# Reading the interface of a minibinder for a pectinesterase inhibitor domain

The starting design is an 86-residue minibinder modelled with its helices 1 and 3 lying against a largely helical target, a pectinesterase inhibitor domain-containing protein from Rubiaceae. Every structure and outcome here is computed, and none rests on a binding measurement.

Target sequence: MRHFYFLSIAIFMLLSSLAPTTNSYFMMQQQGDMINSTCQQCADVSTVFDYDLCVTSLQAVPISHHVNLPGLAIVAMELDLANATSTVRTIERLIASKKFDPFVVDCLRDCLERYANAVSKVVLAIGAFLSDHYGAANMFLSAVVEESMSCEAEFRQKKGEPTPLVKENYYMFELSIIGLCIINLVTMDPSLSF

Starting binder: DEEKEEEEQKKFQKLMEKLYEAATKAWRNFDDEYDDDDDNDDEDEEEEEEDDEDDDDDEDDDEEMKEFKEALAELNDYLQAQLLRD

This is the structural model for those sequences.
């Protein structure tokens, strides 16, 4: 434990001099979590919403058990960002491997650009959400959904070709849908506004 | 343990507060910089006389966006560490 509790004391002093209600913006005041009920509400209104992925993805992040709806939106968008960022590296490795024919390589290059755009758009969606620009956040995440669909569709234009990004495209699609739905739930509850 | 969990929650709170403040700064003029208010009489300002340009607003915006992205990267690192490698 060593030096860590000295930093905790300093952080406590800084937090005491800052806003006293920062906890209430992103954390639940009581134990219990909203993961299952939030994922269920979203699955009830959308046939493309993957309930199991929503629950398992959010549950894999321990802090998700303690955050409110705005906090869950942030976690979902961070998971989407992590997937998109990791996929850029995956695509670069696949291209560098030289194991694919020119058609697949062209698709990979197009998807590389789409995933770079997706990374940028998820970042912008998080910032727009935190600054109360919910329409812009919605627009950016909807664009990420389109990038995932377009990337997957390119590989499927030619039958018999490998589709090396199916899992990544599915995660980007569904995590963006999860983020979109949770943001919408936040906007429908005025008591959760920042 | 309960003490460890509370410490992790406080760390998340600090990261979120930092990120929130950076986002507020980076997006502070989102609506104003791009359009005139409709409530104003019109395009009143074709010439912004105030602050002049000596400060490049683009440079300040880039710096605030960079600070936002750095705060976001710290939060991302925290969340990835919670996922444990698997």
């Amino acid at each position: 434990m060593r030096h860590f509790y000295f930093l905790s004391i300093a952080i406590f002093m800084l937090l005491s001099s800052l806003a006293p209600t920062t906890n209430s913006y992103f954390m639940m005041q009581q134990q219990g979590d909203m993961i299952n009920s939030t994922c269920q509400q979203c699955a009830d209104v959308s046939t493309v919403f993957d309930y199991d992925l929503c629950v398992t993805s959010l549950q894999a992040v321990p802090i998700s058990h303690h955050v409110n709806l705005p906090g869950l939106a942030i976690v979902a968008m961070e998971l989407d960002l992590a997937n998109a960022t990791s996929t850029v590296r995956t695509i670069e490795r696949l291209i560098a491997s030289k194991k694919f024919d020119p058609f697949v390589v062209d698709c990979l290059r197009d998807c590389l650009e789409r995933y770079a755009n997706a990374v940028s758009k998820v970042v912008l969606a998080i910032g727009a959400f935190l600054s109360d620009h919910y329409g812009a956040a919605n627009m950016f995440l909807s664009a990420v959904v389109e990038e995932s669909m377009s990337c997957e569709a390119e590989f499927r234009q030619k039958k018999g070709e490998p589709t090396p990004l199916v899992k990544e495209n599915y995660y980007m699609f569904e995590l963006s849908i999860i983020g979109l739905c949770i943001i919408n739930l936040v906007t429908m509850d005025p008591s959760l506004s920042f | 343990d309960e003490e460890k969990e509370e410490e992790e929650q406080k760390k998340f709170q600090k990261l979120m507060e930092k990120l929130y403040e950076a986002a507020t700064k980076a997006w502070r003029n989102f609506d104003d910089e791009y359009d005139d208010d409709d409530d104003n009489d019109d395009e009143d300002e074709e010439e912004e006389e105030e602050d002049d340009e000596d400060d490049d607003d683009d440079e300040d915006d880039d710096e605030e966006m960079k600070e936002f992205k750095e705060a976001l990267a710290e939060l991302n690192d925290y969340l990835q560490a919670q996922l444990l490698r698997d």

Binder helix 1 runs from the target's His66 and Met27 past Leu130 to His133, where a binder loop follows. Helix 3 returns past the target's Val123 and Glu78 to Ala60. Each variant is compared with the parent, the best design so far.

## Along helices 1 and 3

Q: What happens on mutating leucine 19 to lysine, in helix 1?

A: The mutation is predicted to be strongly deleterious. Leu19 rests against the target's Leu130, whereas the lysine variant cannot be placed reliably. A charge probably suits this oily contact poorly.

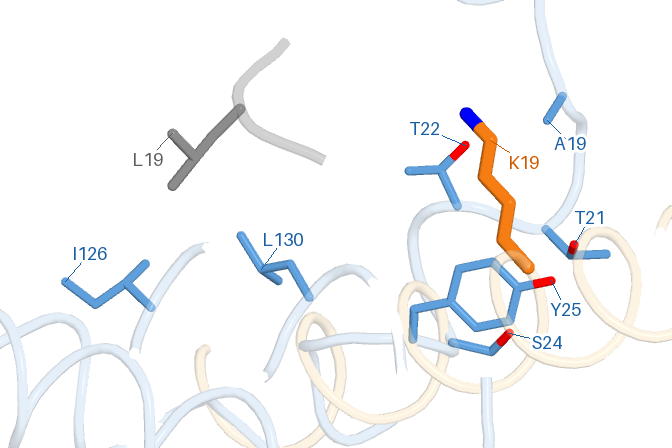
Leucine 19 to lysine, overlaid on the parent's pose near target Ile126 and Leu130, with the old side chain gray, the new one orange and target residues blue. Dashes in these pictures mark polar contacts in a single prediction; the discussion ignores those that don't recur across predictions.

Q: What about leucine 83 to glutamate, in helix 3?

A: It is predicted to destabilize the complex greatly. Leu83 covers the target's Ala60 and Val61, and with glutamate no dependable pose emerges. Those nonpolar side chains offer a carboxylate nothing to pair with, which may be why.

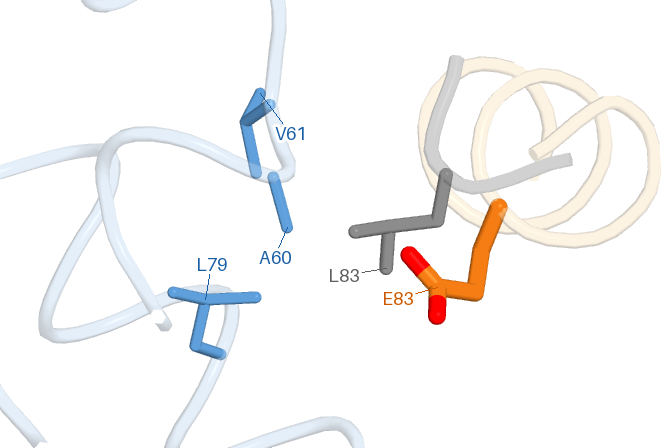
Leucine 83 to glutamate, overlaid on the parent's pose near target Ala60, Val61 and Leu79.

Q: How does methionine 16 to arginine, in helix 1, fare?

A: A large destabilization is predicted. Met16 lies against the target's Phe26 and Ile74, while the arginine variant's placement is uncertain. Both side chains are long and flexible, so arginine's charged tip is the likely difficulty.

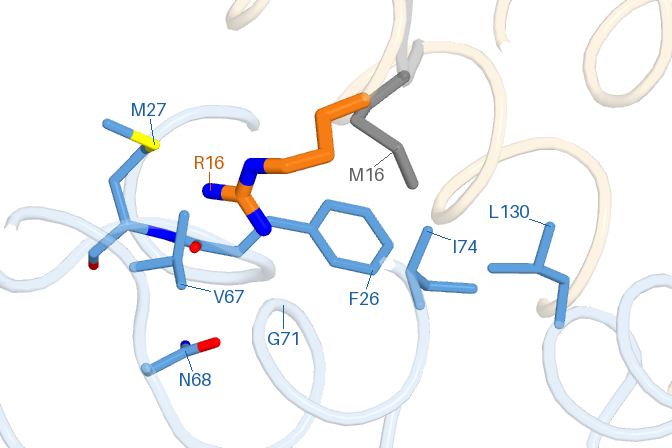
Methionine 16 to arginine, overlaid on the parent's pose near target Phe26, Ile74 and Leu130.

Q: What follows from leucine 75 to valine, in helix 3?

A: This is predicted to be neutral. Valine touches the target's Glu78 as leucine does, and binder Tyr78 picks up the target's Ile63. The extra length of leucine seems dispensable, but the starting design remains the parent.

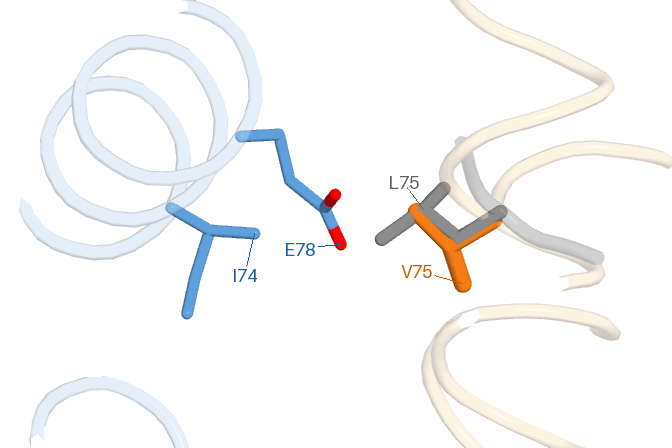
Leucine 75 to valine, with target Ile74 and Glu78.

Q: And glutamate 7 to lysine, early in helix 1?

A: The prediction is neutral, and the parent stays. Neither side chain keeps up a contact with the target, which probably explains why reversing the charge matters so little.

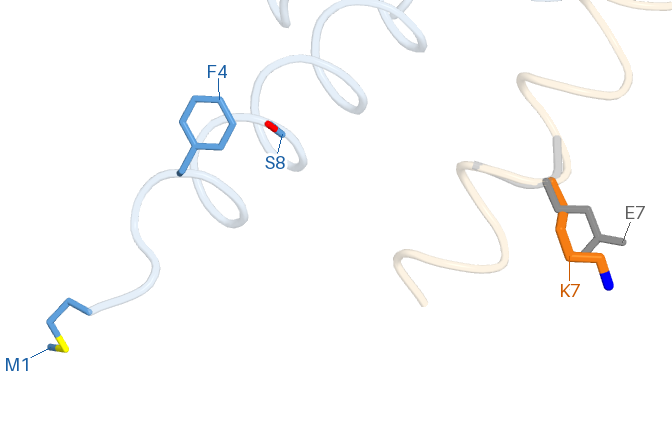
Glutamate 7 to lysine, with target Met1, Phe4 and Ser8.

Q: What does leucine 19 to tyrosine do?

A: It is predicted to be strongly deleterious. In place of leucine's contact with the target's Leu130, there is no trustworthy pose. Taken with lysine, this suggests a site that needs a compact nonpolar side chain.

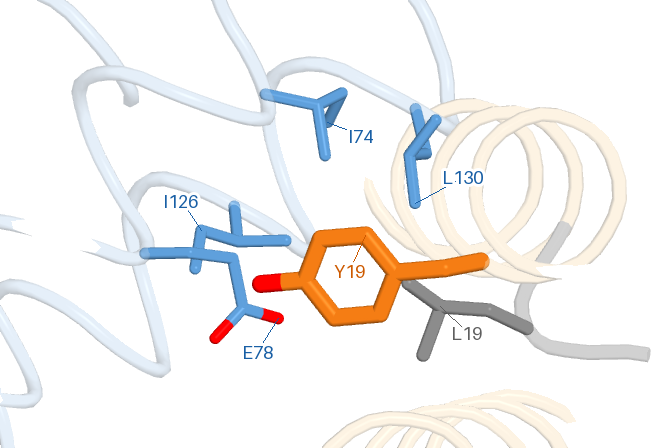
Leucine 19 to tyrosine, overlaid on the parent's pose near target Ile74, Glu78, Ile126 and Leu130.

## The end of helix 1 and the adjoining loop

Q: What comes of phenylalanine 30 to tyrosine, in the loop?

A: It is predicted to be beneficial, and the variant becomes the parent. Either ring meets the target's His133 and Ala136. Elsewhere, binder Glu17 gains the target's Tyr25 and binder Trp27 gains Phe140, while binder Leu72 leaves Leu81. The added hydroxyl shows no hydrogen bond to the target, so the benefit may be indirect.

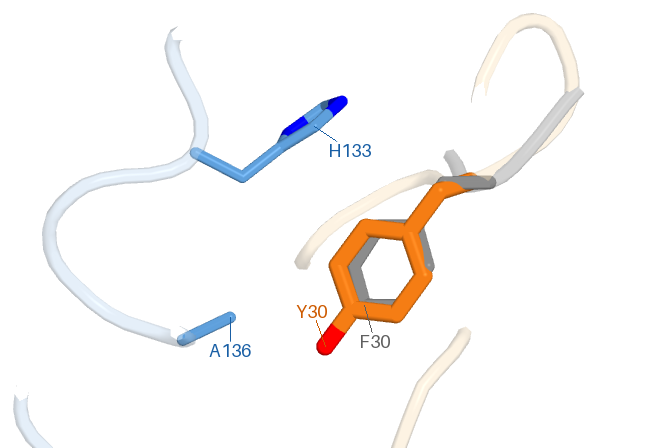
Phenylalanine 30 to tyrosine, with target His133 and Ala136.

Q: How about tryptophan 27 to phenylalanine, in helix 1?

A: This is predicted to destabilize the complex. Trp27 spans the target's Leu124, Gly127, Ala128, Ser131, His133 and Phe140; phenylalanine reaches only Leu124, Gly127 and Ala128. Farther off, binder Gln9, Phe12 and Gln13 lose the target's Met27. The smaller ring apparently underfills a broad patch.

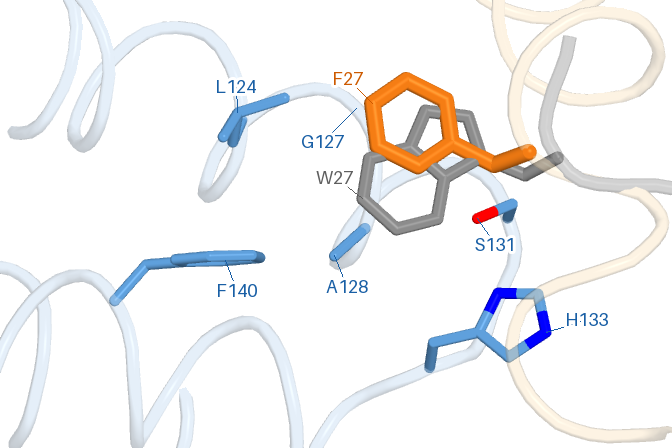
Tryptophan 27 to phenylalanine, with target Leu124, Gly127, Ala128, Ser131, His133 and Phe140.

Q: And tryptophan 27 to valine?

A: The predicted destabilization is large. Of tryptophan's partners on the target, valine retains just Gly127 and Ser131. The trend from tryptophan through phenylalanine to valine suggests that a wide, flat surface matters here.

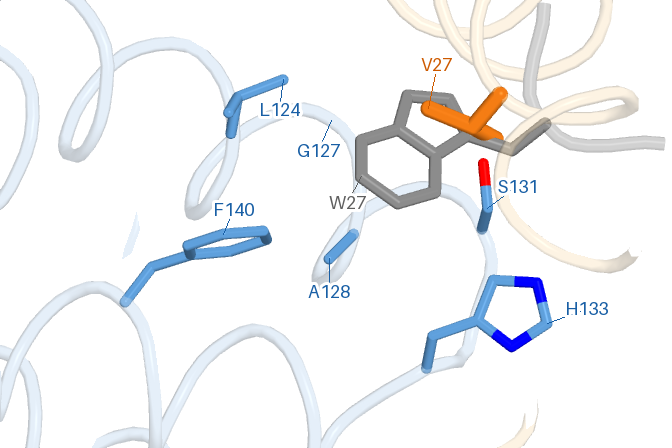
Tryptophan 27 to valine, with target Leu124, Gly127, Ala128, Ser131, His133 and Phe140.

## The far end of helix 3

Q: What is the effect of leucine 83 to tryptophan?

A: The mutation is predicted to be deleterious. Tryptophan keeps the target's Val61 but trades Ala60 for the target's Leu79, and binder Gln82 loses its hydrogen bond to the backbone of target Ile63. Alongside glutamate, this implies that both size and nonpolar character count.

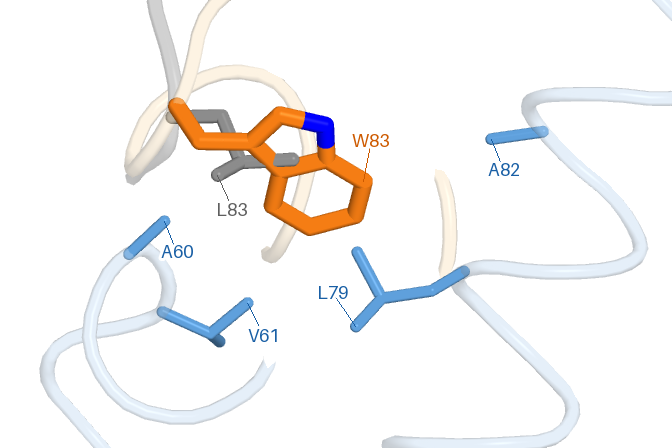
Leucine 83 to tryptophan, with target Ala60, Val61, Leu79 and Ala82.

## The early and middle turns of helix 1

Q: How does phenylalanine 12 to leucine turn out?

A: It is predicted to destabilize the complex severely. Phe12 sits among the target's Met27, Ile63 and Val67, but the leucine variant has no reliable placement. Although hydrophobic, leucine may be too small for the space.

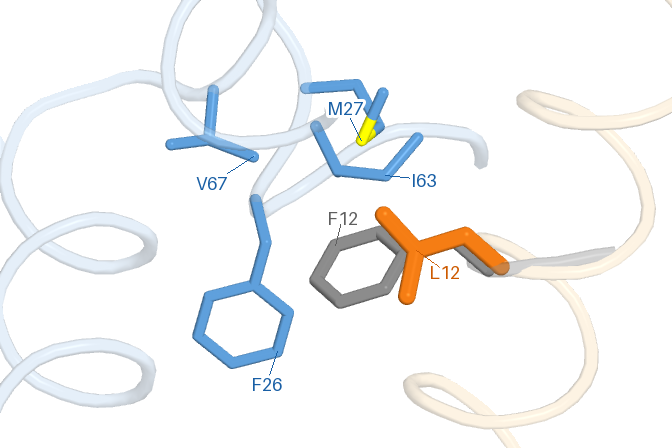
Phenylalanine 12 to leucine, overlaid on the parent's pose near target Phe26, Met27, Ile63 and Val67.

Q: What about phenylalanine 12 to tryptophan?

A: This is predicted to stabilize the complex, and it joins Tyr30 in the parent. Tryptophan keeps phenylalanine's partners, extends to the target's Ile74 and Val75, and hydrogen bonds to the backbone of target Tyr25. Fuller occupation of this hydrophobic site plausibly outweighs binder Trp27 losing the target's Phe140.

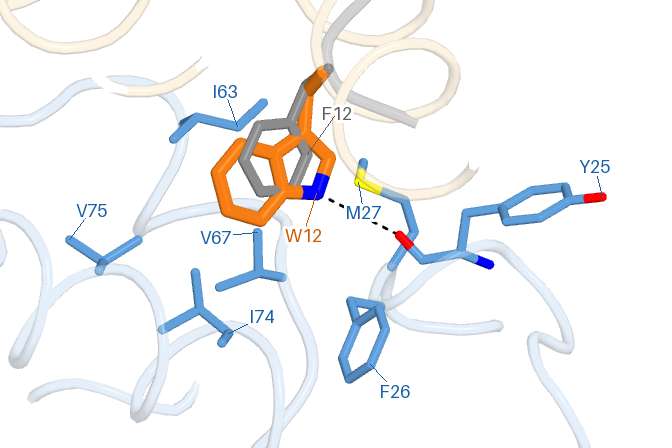
Phenylalanine 12 to tryptophan, with target Tyr25, Met27, Ile63, Val67, Ile74 and Val75.

Q: What happens with glutamate 17 to leucine?

A: A strongly deleterious effect is predicted. Glu17 leans on the target's Tyr25, whereas leucine finds no lasting partner, and binder Trp12 slips from the target's Ile74. Leucine may be left exposed to water, though these contacts hardly explain so large a loss.

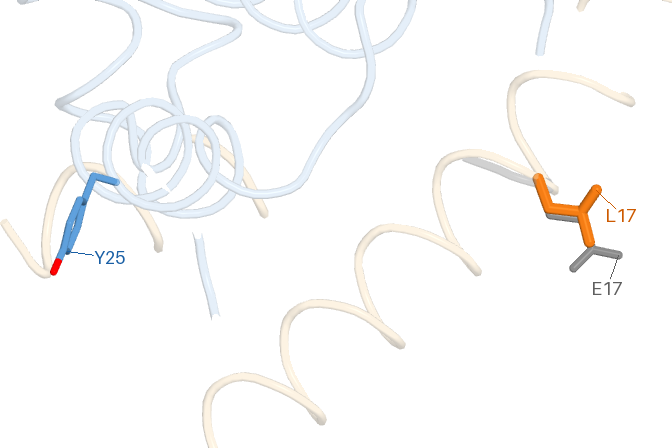
Glutamate 17 to leucine, with target Tyr25.

Q: How does glutamine 9 to arginine compare?

A: It is predicted to be deleterious. Gln9 touches the target's Met27, Ile63 and His66, and hydrogen bonds to that histidine. Arginine retains only Met27, suggesting that the shorter, uncharged amide fits better.

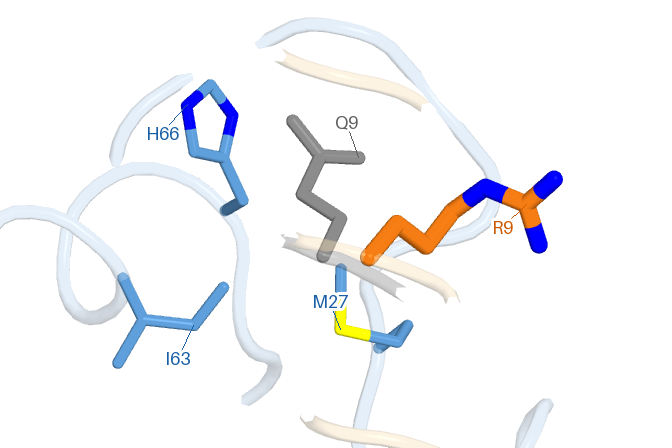
Glutamine 9 to arginine, with target Met27, Ile63 and His66.

Q: And glutamate 8 to glutamine?

A: This is predicted to be neutral and is not carried forward. Both side chains merely graze the target's Ile63, so the charge seems unimportant. New contacts elsewhere, including a hydrogen bond from binder Asp32 to the target's His133, bring no evident advantage.

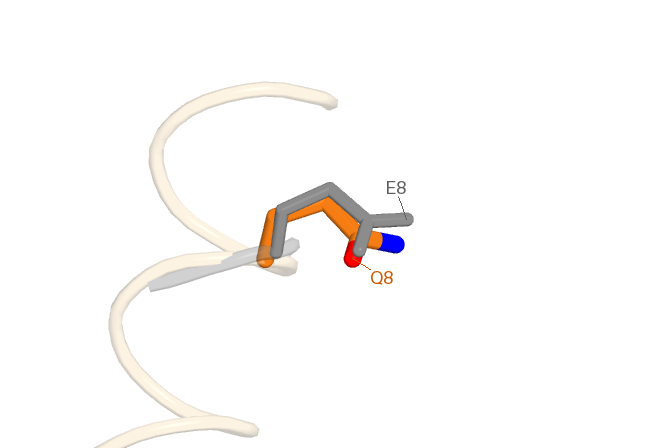
Glutamate 8 to glutamine, with no target residue near enough to draw.

Q: What results from tyrosine 20 to glutamine?

A: The mutation is predicted to be beneficial and passes into the parent. Tyr20 contacts the target's Phe26 and Leu130, and glutamine keeps only Phe26. Meanwhile binder Trp12 gains Phe26 and binder Ala23 gains the target's Gly127, though binder Leu72 loses Leu81. Removing the ring may let helix 1 settle more closely.

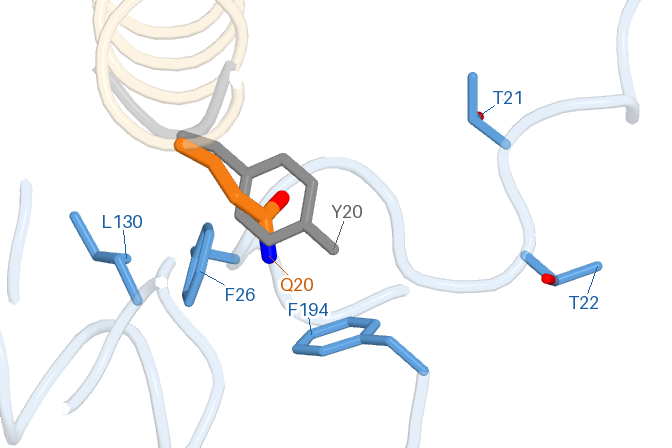
Tyrosine 20 to glutamine, with target Phe26, Leu130 and Phe194.

## Helix 3 beside the target's Pro62

Q: What does glutamine 82 to histidine do?

A: It is predicted to destabilize the complex. Gln82 meets the target's Pro62 and Ile63, hydrogen bonding to the latter's backbone; histidine holds only Pro62. Binder Trp12 also loses the target's Phe26 and Ile74. The stiffer ring probably cannot reproduce the amide's reach.

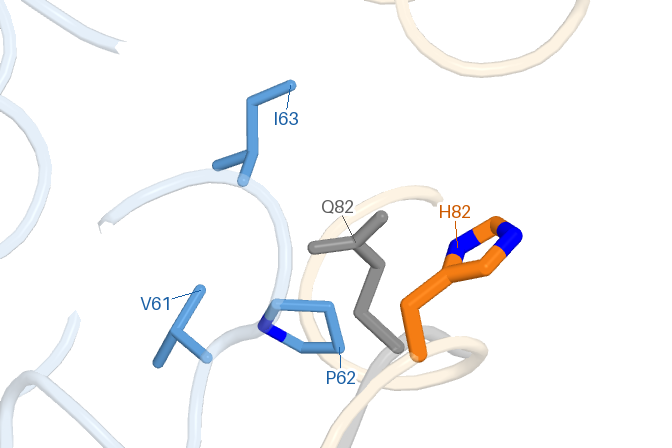
Glutamine 82 to histidine, with target Val61, Pro62 and Ile63.

## The whole interface

The best design combines phenylalanine 30 to tyrosine, phenylalanine 12 to tryptophan and tyrosine 20 to glutamine. It is predicted to be far better than the start, with a confidently modelled interface, although the hydrogen bond from Trp12 to the target's Tyr25 does not persist.

Final binder: DEEKEEEEQKKWQKLMEKLQEAATKAWRNYDDEYDDDDDNDDEDEEEEEEDDEDDDDDEDDDEEMKEFKEALAELNDYLQAQLLRD

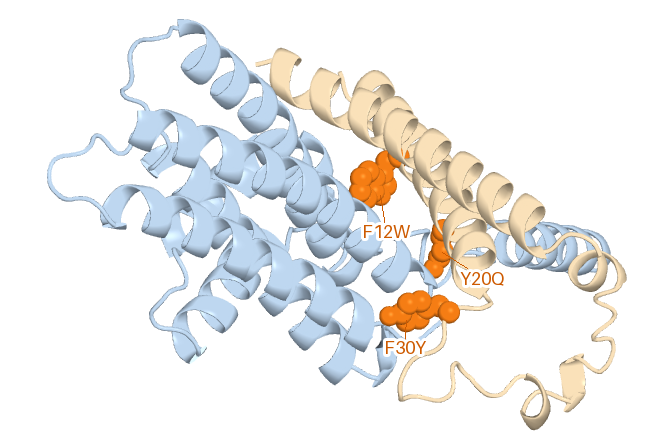
The final complex, with the target pale blue, the binder pale orange and side chains that differ from the start as orange spheres.

The predictions favor tryptophan at two binder positions: 12, in the hydrophobic site around the target's Met27, Ile63 and Val67, and 27, across the patch around Gly127. They favor moderate nonpolar side chains at Met16, Leu19 and Leu83, facing the target's Phe26, Leu130 and Val61 respectively, and tyrosine at 30 beside His133.

Among polar binder residues, they favor Gln9 and Gln82 for hydrogen bonds to the target's His66 and Ile63 backbone, along with Glu17 and Gln20. Positions 7, 8 and 75 tolerate the mutations tried. The changes to avoid, by these predictions, are charge at 16, 19 or 83, bulky rings at 19 or 83, smaller side chains at 12 or 27, leucine at 17, arginine at 9 and histidine at 82.